# Substitutions in a minibinder against a plant acid phosphatase

The target was an acid phosphatase from Mesangiospermae.

Target sequence: MGRTWVFDVDETSLFNLPYFAKHGFGAEIFNPTLFYEWVDSAKGPALPATLMLYRKVISLGFKVVFLTGRTEAHRKGTEANLKWAGYPTWERLILRGASDSKSTAIAYKSNERKKLEEKYGYRIHGNIGDEWSDIIGTNIGNRTFKLPDPMYYVG

Starting binder sequence: SEEEIYELLALLTEFGALVRSIAENGPDPKVVRRALEVLAQRKEALGSDAEDFPRYFRRKKRKYERMLQ

Predicted starting complex, target first:
Amino acid sequence: MGRTWVFDVDETSLFNLPYFAKHGFGAEIFNPTLFYEWVDSAKGPALPATLMLYRKVISLGFKVVFLTGRTEAHRKGTEANLKWAGYPTWERLILRGASDSKSTAIAYKSNERKKLEEKYGYRIHGNIGDEWSDIIGTNIGNRTFKLPDPMYYVG
Amino acid sequence: SEEEIYELLALLTEFGALVRSIAENGPDPKVVRRALEVLAQRKEALGSDAEDFPRYFRRKKRKYERMLQ
């Protein structure tokens, strides 16, 4: 029985403020090429609050699953960034595959949480994210937690 | 236990709301004092894990103490 906590990556575990500061804080049209270059640079710092939660979760013997909207093409950069930022281990790192490219964030995340519980036999005890797509849908765990806006935790 | 995680999450949620209030409304002394209290409670709730974050807690404590001067 795999007791797990599910963590989102972007704006939950890793903070992309340096990228957004260079790109007008959302005033520019999203450019996936430039964002993915940022991702591959592996320079996103940890949000301290999330890193503290991760440490407690691990120290209590839960398994950590990272579930992200980043695509499989960026697995290596994401793994490097998580390790560099202070998340050295995880049970699974789940990224969007090609078949998920047109799914809504809610549908994608719900389907992956369903797989964790039904196919892989994990029990989701907690589910942490900064957006409603991280915490709404199916198989959301025993408890869900929407972190406050990460702009208030930078410092 | 899982209850330790829930306690930490509740403290983080309250801290975030207090920080948001300070950002939006300015550093009301009652809100700033509560933020300092919650910060201390967060450190206590981490227990020995807090030893991995000594600069974070020191810097945040100093930040909010300056707001009361």
């Amino acid at each position: 029985m795999g007791r797990t906590w599910v963590f989102d990556v972007d704006e939950t575990s890793l903070f992309n403020l340096p990228y957004f500061a260079k790109h007008g804080f959302g005033a520019e049209i999203f450019n996936p090429t430039l964002f993915y270059e940022w991702v591959d640079s592996a320079k996103g710092p940890a949000l301290p609050a999330t890193l503290m939660l991760y440490r407690k979760v691990i120290s209590l013997g839960f398994k950590v699953v990272f579930l992200t909207g980043r695509t499989e093409a960026h697995r290596k950069g994401t793994e490097a960034n998580l390790k560099w930022a202070g998340y050295p281990t995880w049970e699974r790192l789940i990224l969007r595959g090609a078949s998920d490219s047109k799914s809504t964030a809610i549908a994608y995340k719900s389907n992956e949480r369903k797989k964790l519980e039904e196919k892989y036999g994990y029990r989701i005890h907690g589910n942490i994210g900064d957006e409603w797509s991280d915490i709404i849908g199916t198989n959301i765990g025993n408890r869900t937690f929407k972190l406050p806006d990460p702009m208030y935790y930078v410092g | 236990s899982e209850e330790e995680i829930y306690e930490l999450l509740a403290l983080l949620t309250e801290f975030g709301a207090l920080v948001r209030s300070i950002a939006e409304n300015g550093p009301d002394p009652k809100v700033v004092r509560r933020a300092l209290e919650v910060l201390a409670q967060r450190k206590e709730a981490l227990g020995s894990d807090a030893e991995d974050f000594p600069r974070y807690f020191r810097r945040k404590k100093r930040k909010y103490e300056r707001m009361l001067q």

All structures and effects described here were predicted by computation, and none was verified by measurement.

Mutant 1. Introducing Val19 to Glu into the starting binder improved its predicted grip on the target. In helix 1, the valine had rested against target Tyr152, whereas the glutamate only grazed target Pro150 and Tyr153. Binder Ala45 gained a backbone hydrogen bond to target Lys56, but binder Leu8 and Leu12 lost contacts, so the interface offered no clear explanation. This mutant became the working design.

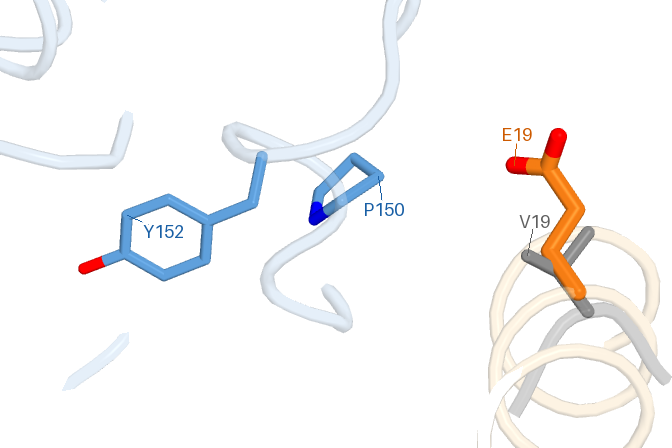
Binder Val19 to Glu, with the old side chain in gray, the new one in orange, and target Pro150 and Tyr152 in blue. Only one of the repeated predictions is pictured each time, with dashes for its possible hydrogen bonds; the text goes by what most predictions agree on, which may be fewer bonds.

Mutant 2. Leu8 to Trp and Asp49 to Val were assessed together, and the binder was predicted to outperform the working design. In helix 1, Leu8 had touched target Lys56, while the larger indole lay against target Ala49, Met52 and Leu53. In helix 3, Val49 packed against target Arg55 and Lys56, which the aspartate had only skimmed. Added nonpolar packing probably helped, although neither substitution was tested alone. Both were kept.

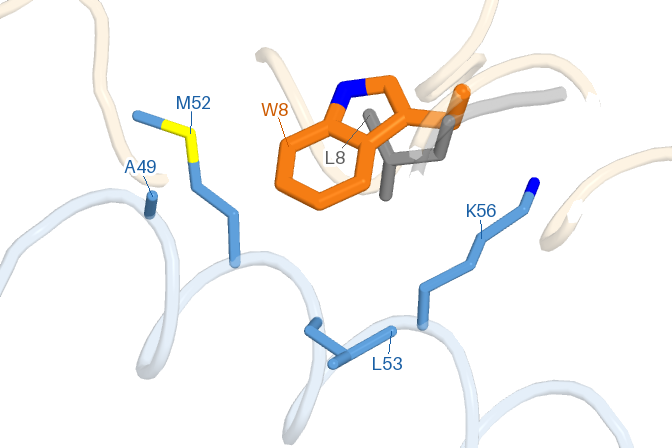
Binder Leu8 to Trp beside target Ala49, Met52, Leu53 and Lys56.

Mutant 3. Predicted affinity after Tyr6 to Arg, Thr13 to Leu, Asp52 to Tyr and Tyr56 to Trp stood far below that of the working design. No reliable bound structure emerged. Previously, binder Tyr6 had packed against target Trp5, Arg143 and Phe145, binder Asp52 had formed a salt bridge with target Arg55, and binder Tyr56 had covered target Pro48 and Met52. Binder Thr13 had lacked a steady partner. Disturbing any of those contacts could have been costly, and the set was dropped.

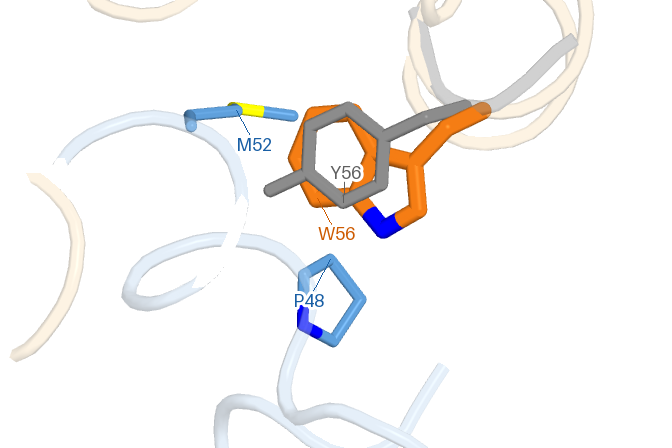
Binder Tyr56 to Trp, overlaid on the earlier design's pose, with target Pro48 and Met52.

Mutant 4. Compared with the working design, the mutant carrying Trp8 to Tyr, Glu19 to Asp and Phe53 to Tyr was predicted to bind tighter. Tyr8 retained packing against target Ala49 and Leu53 and added a hydrogen bond to that alanine's backbone. Asp19 met target Tyr152, where the glutamate had held no stable contact. In a binder loop, Tyr53 stayed against target Leu51, Met52 and Arg55 while hydrogen bonding to the arginine. Tyrosine can pack and hydrogen bond at once, but the credit could not be divided. All three were carried forward.

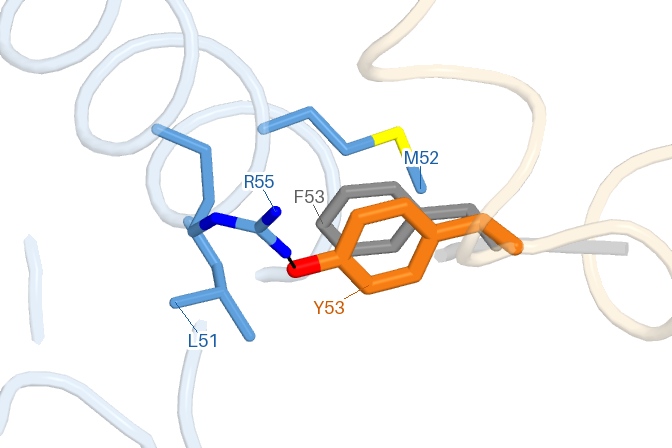
Binder Phe53 to Tyr with target Leu51, Met52 and Arg55.

Mutant 5. With Thr13 to Gln, the binder was expected to bind the target about as readily as before. The threonine in helix 1 had brushed target Pro148, and the longer glutamine formed a hydrogen bond to the backbone of target Lys146. Meanwhile, binder Phe15 lost contact with target Tyr153, which may have offset the new bond. The working design stayed as it was.

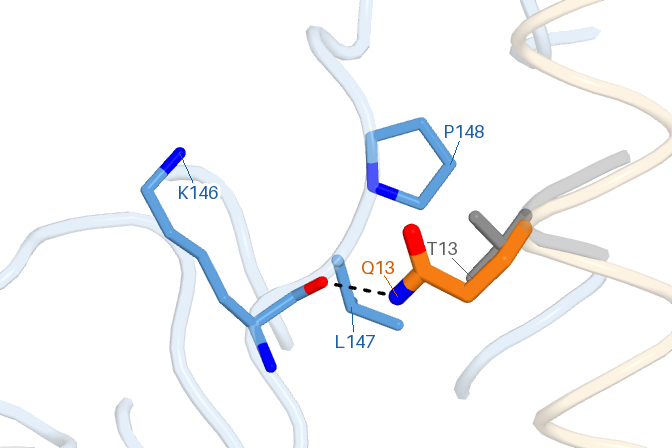
Binder Thr13 to Gln near target Lys146, Leu147 and Pro148.

Mutant 6. Grafting Leu9 to Ile, Arg20 to Trp and Val49 to Gln onto the working design greatly loosened its predicted grip. Binder Leu9 had sat among target Trp5, Leu53, Ile128 and Phe145, binder Arg20 against target Tyr152, and binder Val49 against target Arg55 and Lys56. The mutant could not be placed with confidence, leaving the new contacts and the responsible substitution unknown. None was kept.

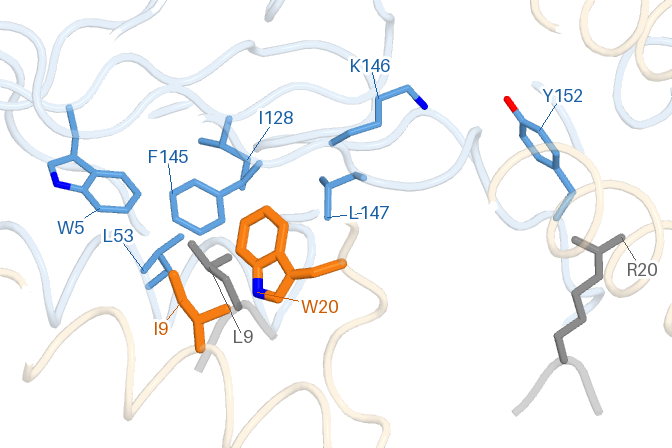
Binder Leu9 to Ile and Arg20 to Trp, with target residues including Trp5, Leu53, Phe145 and Tyr152.

Mutant 7. When Phe15 to Leu and Leu46 to Phe were assessed, the modelled binder fell far short of the working design. Phe15 had contacted target Tyr153, while Leu46 in helix 2 had packed against target Met52 and made a backbone hydrogen bond to target Lys56. Removing one ring may have cost packing, or adding the other may have caused crowding, but the structure was too uncertain to tell. Both were discarded.

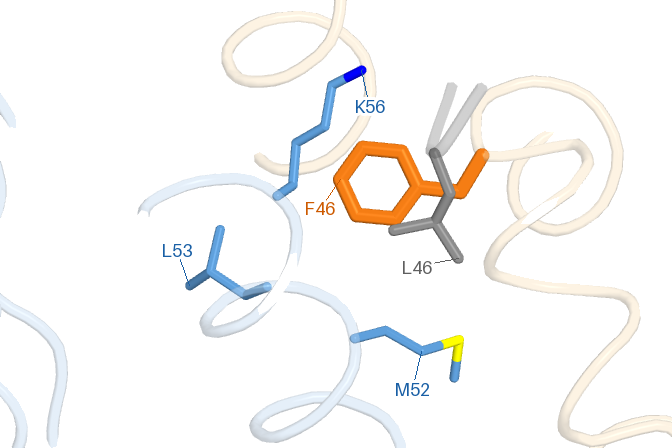
Binder Leu46 to Phe beside target Met52, Leu53 and Lys56.

Mutant 8. Computed affinity after Tyr8 to Phe, Asp19 to Glu and Arg20 to Glu lay far below that of the working design. Lacking the hydroxyl, Phe8 lost the hydrogen bond to target Ala49 and touched only target Leu53. Neither glutamate maintained contact with target Tyr152, and binder Leu12 and Phe15 parted from target Tyr153. Helix 1 seemed to have loosened at several points, and the substitutions were set aside.

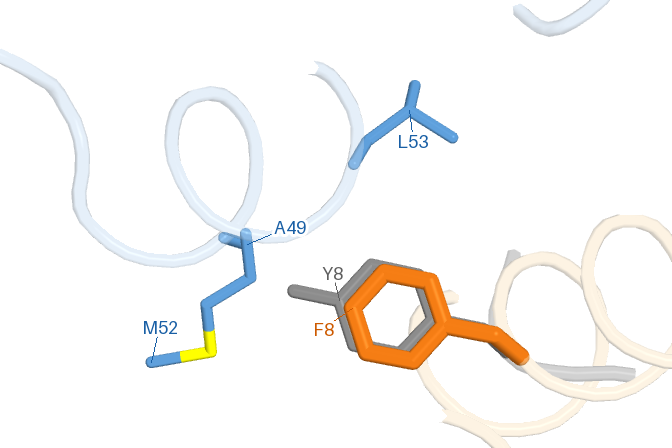
Binder Tyr8 to Phe with target Ala49, Met52 and Leu53.

Mutant 9. Set against the working design, the Tyr56 to Arg mutant was predicted to bind far more weakly. The tyrosine in helix 4 had covered target Pro48 and Met52, but the arginine reached only the proline. Binder Tyr6, Phe15 and Asp19 also lost contacts. A flexible, charged side chain was probably a poor replacement for a ring on this nonpolar patch, and Tyr56 was retained.

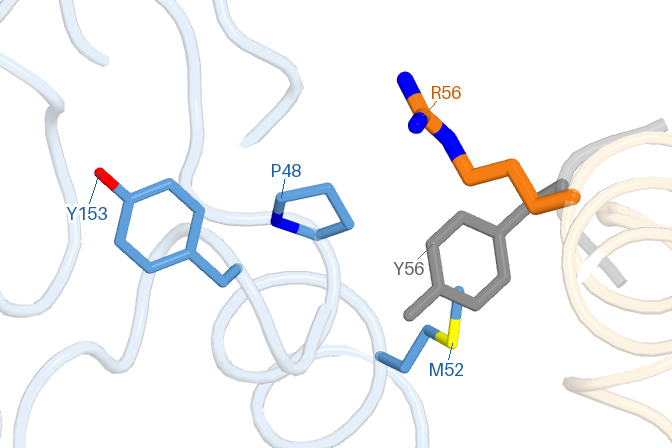
Binder Tyr56 to Arg near target Pro48, Met52 and Tyr153.

Mutant 10. Given Tyr6 to Ala, Arg20 to Met and Ala45 to Asp, the binder was expected to bind much less readily, and its position on the target was unresolved. Alanine removed the ring that had met target Trp5, Arg143 and Phe145, a plausible cause. However, binder Arg20 had leaned on target Tyr152 and binder Ala45 had grazed target Lys56, so those substitutions could also have mattered. None was adopted.

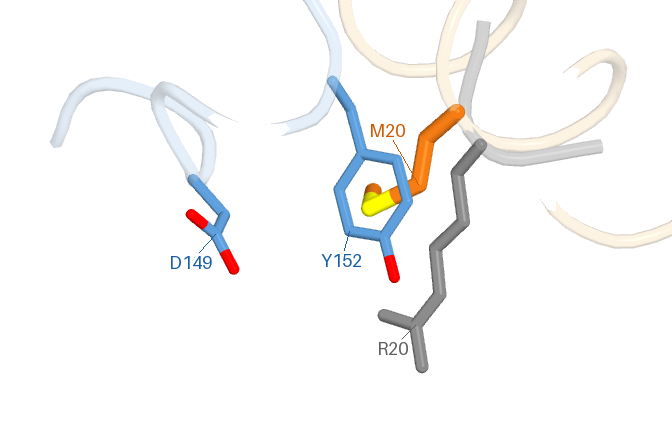
Binder Arg20 to Met, overlaid on the earlier design's pose, with target Asp149 and Tyr152.

Mutant 11. Placing Phe57 to Ile in the working design sharply weakened its modelled grip. The ring in helix 4 had lain against target Met52, whereas the isoleucine touched target Gly155. Helix 1 contacts also shifted: binder Glu2 gained a salt bridge to target Arg3, while binder Tyr6 left target Phe145. The shorter, branched side chain apparently could not replace aromatic packing against the methionine, so Phe57 stayed.

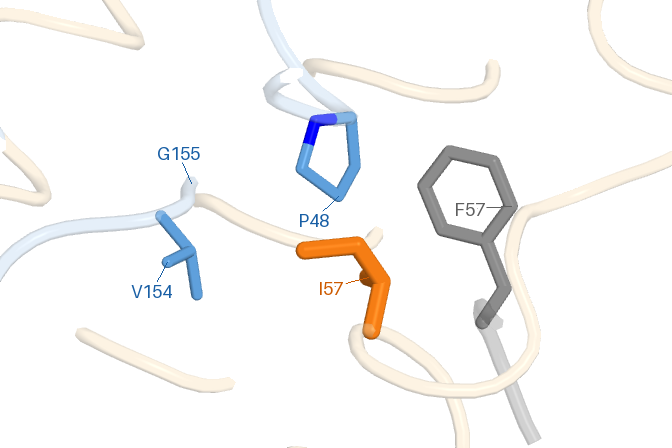
Binder Phe57 to Ile, with the old binder overlaid on the new pose, near target Pro48, Val154 and Gly155.

Mutant 12. Asp19 to His and Leu46 to Arg were assessed, and the binder was predicted to underperform the working design by a wide margin. It sat differently on the target, and neither new residue found a lasting partner. Their predecessors had contacted target Tyr152, Met52 and Lys56. Putting a charge where leucine had covered the methionine may have displaced the binder, although the histidine could have contributed. Both were rejected.

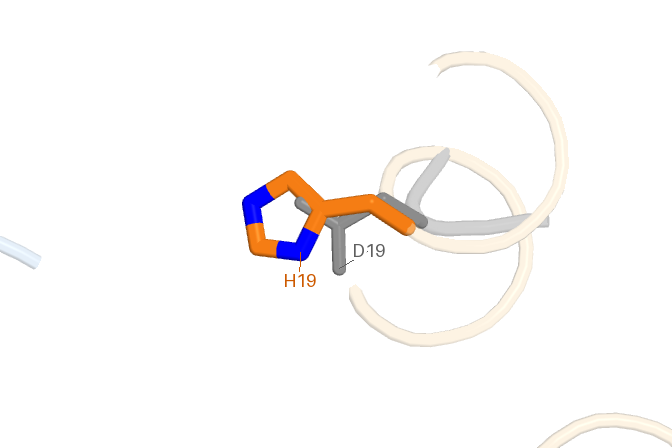
Binder Asp19 to His, with the old binder overlaid on the new pose and no target residue close enough to draw.

Mutant 13. Predicted affinity after Glu2 to Gln, Asp19 to Ala and Tyr53 to Leu stood far beneath that of the working design. Binder Glu2 had touched target Phe62 and hydrogen bonded to target His125, binder Asp19 had met target Tyr152, and binder Tyr53 had spanned target Leu51, Met52 and Arg55. Losing the ring or either charge might have mattered, but there was no dependable structure to inspect. The working design was unchanged.

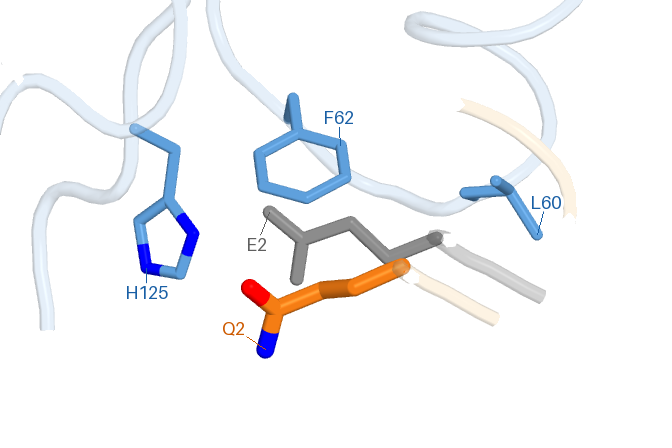
Binder Glu2 to Gln beside target Leu60, Phe62 and His125.

Mutant 14. Relative to the working design, the Gly16 to Ile mutant was computed to bind much more weakly, with no trustworthy placement. The glycine in helix 1 had lightly touched target Pro148, Tyr152 and Tyr153. Its lack of a side chain probably let the helix approach closely, leaving too little room for isoleucine. Gly16 was kept.

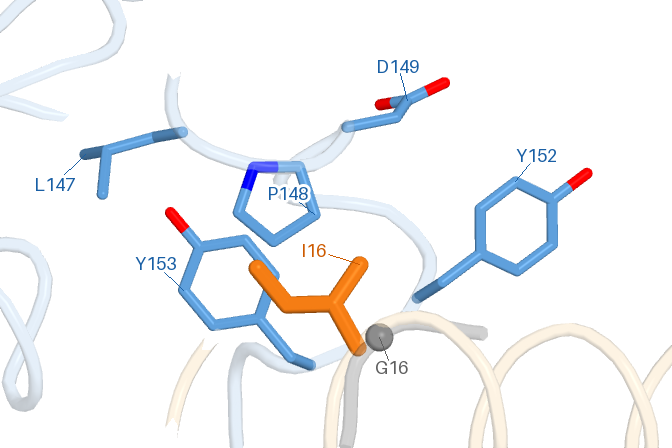
Binder Gly16 to Ile, overlaid on the earlier design's pose, with target residues including Pro148, Tyr152 and Tyr153.

Mutant 15. Carrying Ser1 to Trp and Ala23 to Trp, the binder was predicted to engage the target far less readily. The terminal serine had only brushed target Leu60, while Trp1 packed against it and target Arg3. In helix 1, Trp23 contacted target Tyr152 as the alanine had, but binder Asp19 lost its contact there. These modest differences did not explain so large a decline. Neither tryptophan was kept.

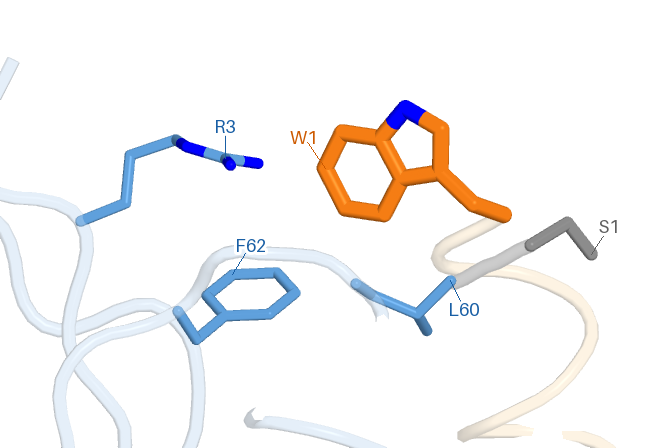
Binder Ser1 to Trp near target Arg3, Leu60 and Phe62.

Mutant 16. Grafting Ala45 to Gly onto the working design greatly loosened its predicted hold and left the bound arrangement uncertain. The alanine had made only glancing contact with target Lys56, so lost packing explained little. Glycine favors helices less than alanine does, and it may have destabilized helix 2. Ala45 remained.

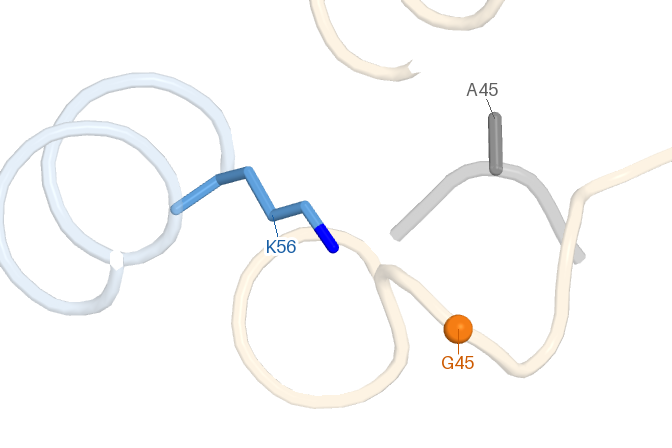
Binder Ala45 to Gly, overlaid on the earlier design's pose, with target Lys56.

Mutant 17. Tyr8 to Leu was assessed, and the modelled binder performed far worse than the working design, with no convincing bound structure. Leucine lacked both the ring that had met target Ala49 and Leu53 and a hydroxyl to bond to the target backbone. The starting binder had accommodated Leu8, but this single substitution suggested that the working design relied on the tyrosine, which was retained.

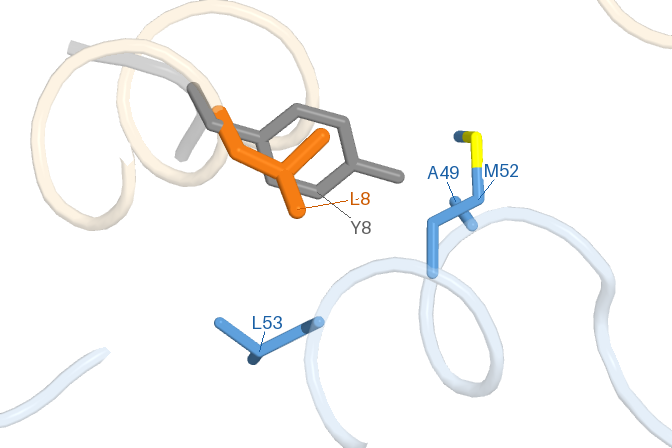
Binder Tyr8 to Leu with target Ala49, Met52 and Leu53.

Mutant 18. Predicted affinity after Leu9 to Ile, Thr13 to Gln, Tyr53 to Phe and Lys63 to Arg stood above that of the working design. Ile9 stayed against target Trp5, Leu53 and Phe145 but no longer reached Ile128, and Gln13 again bonded to the backbone of target Lys146. Binder Phe53 kept its packing without the hydrogen bond to target Arg55, while binder position 63 in helix 4 had no steady partner before or after. The contacts did not settle the source of the gain, especially as Gln13 alone had made little difference. All four were kept.

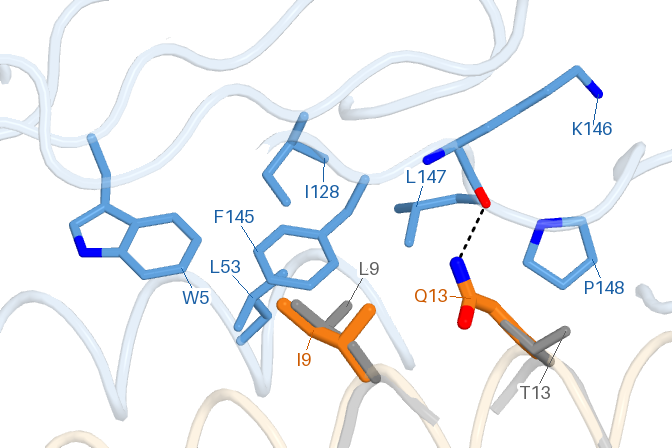
Binder Leu9 to Ile and Thr13 to Gln, with target residues including Trp5, Leu53, Phe145 and Lys146.

Mutant 18 was the best design overall and was predicted to bind far better than the start. It differed from the starting binder by carrying Tyr8, Ile9, Gln13, Asp19, Val49 and Arg63.

Final binder sequence: SEEEIYEYIALLQEFGALDRSIAENGPDPKVVRRALEVLAQRKEALGSVAEDFPRYFRRKKRRYERMLQ

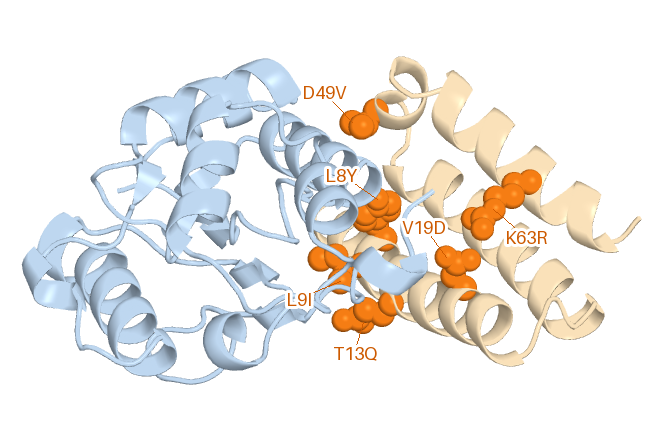
The final complex, with the target in pale blue, the binder in pale orange, and side chains that differ from the start as orange spheres.

The predictions favored a binder that covered two largely nonpolar patches. Binder Ile5, Tyr6 and an aliphatic residue at position 9 lay around target Trp5 and Phe145. Binder Leu46 and aromatic rings at positions 53, 56 and 57 surrounded target Met52, with either Phe or Tyr serving at 53. Binder position 8 favored tyrosine, which combined packing with a hydrogen bond to the backbone of target Ala49.

Around these patches, the favored designs had an acidic residue at binder position 19, Arg20 against target Tyr152, Val49 against target Arg55 and Lys56, and Asp52 paired with target Arg55, although the last three were never varied alone. The clearest predicted liabilities in the binder were bulk at Gly16, glycine at position 45, and loss of the ring at positions 8, 56 or 57.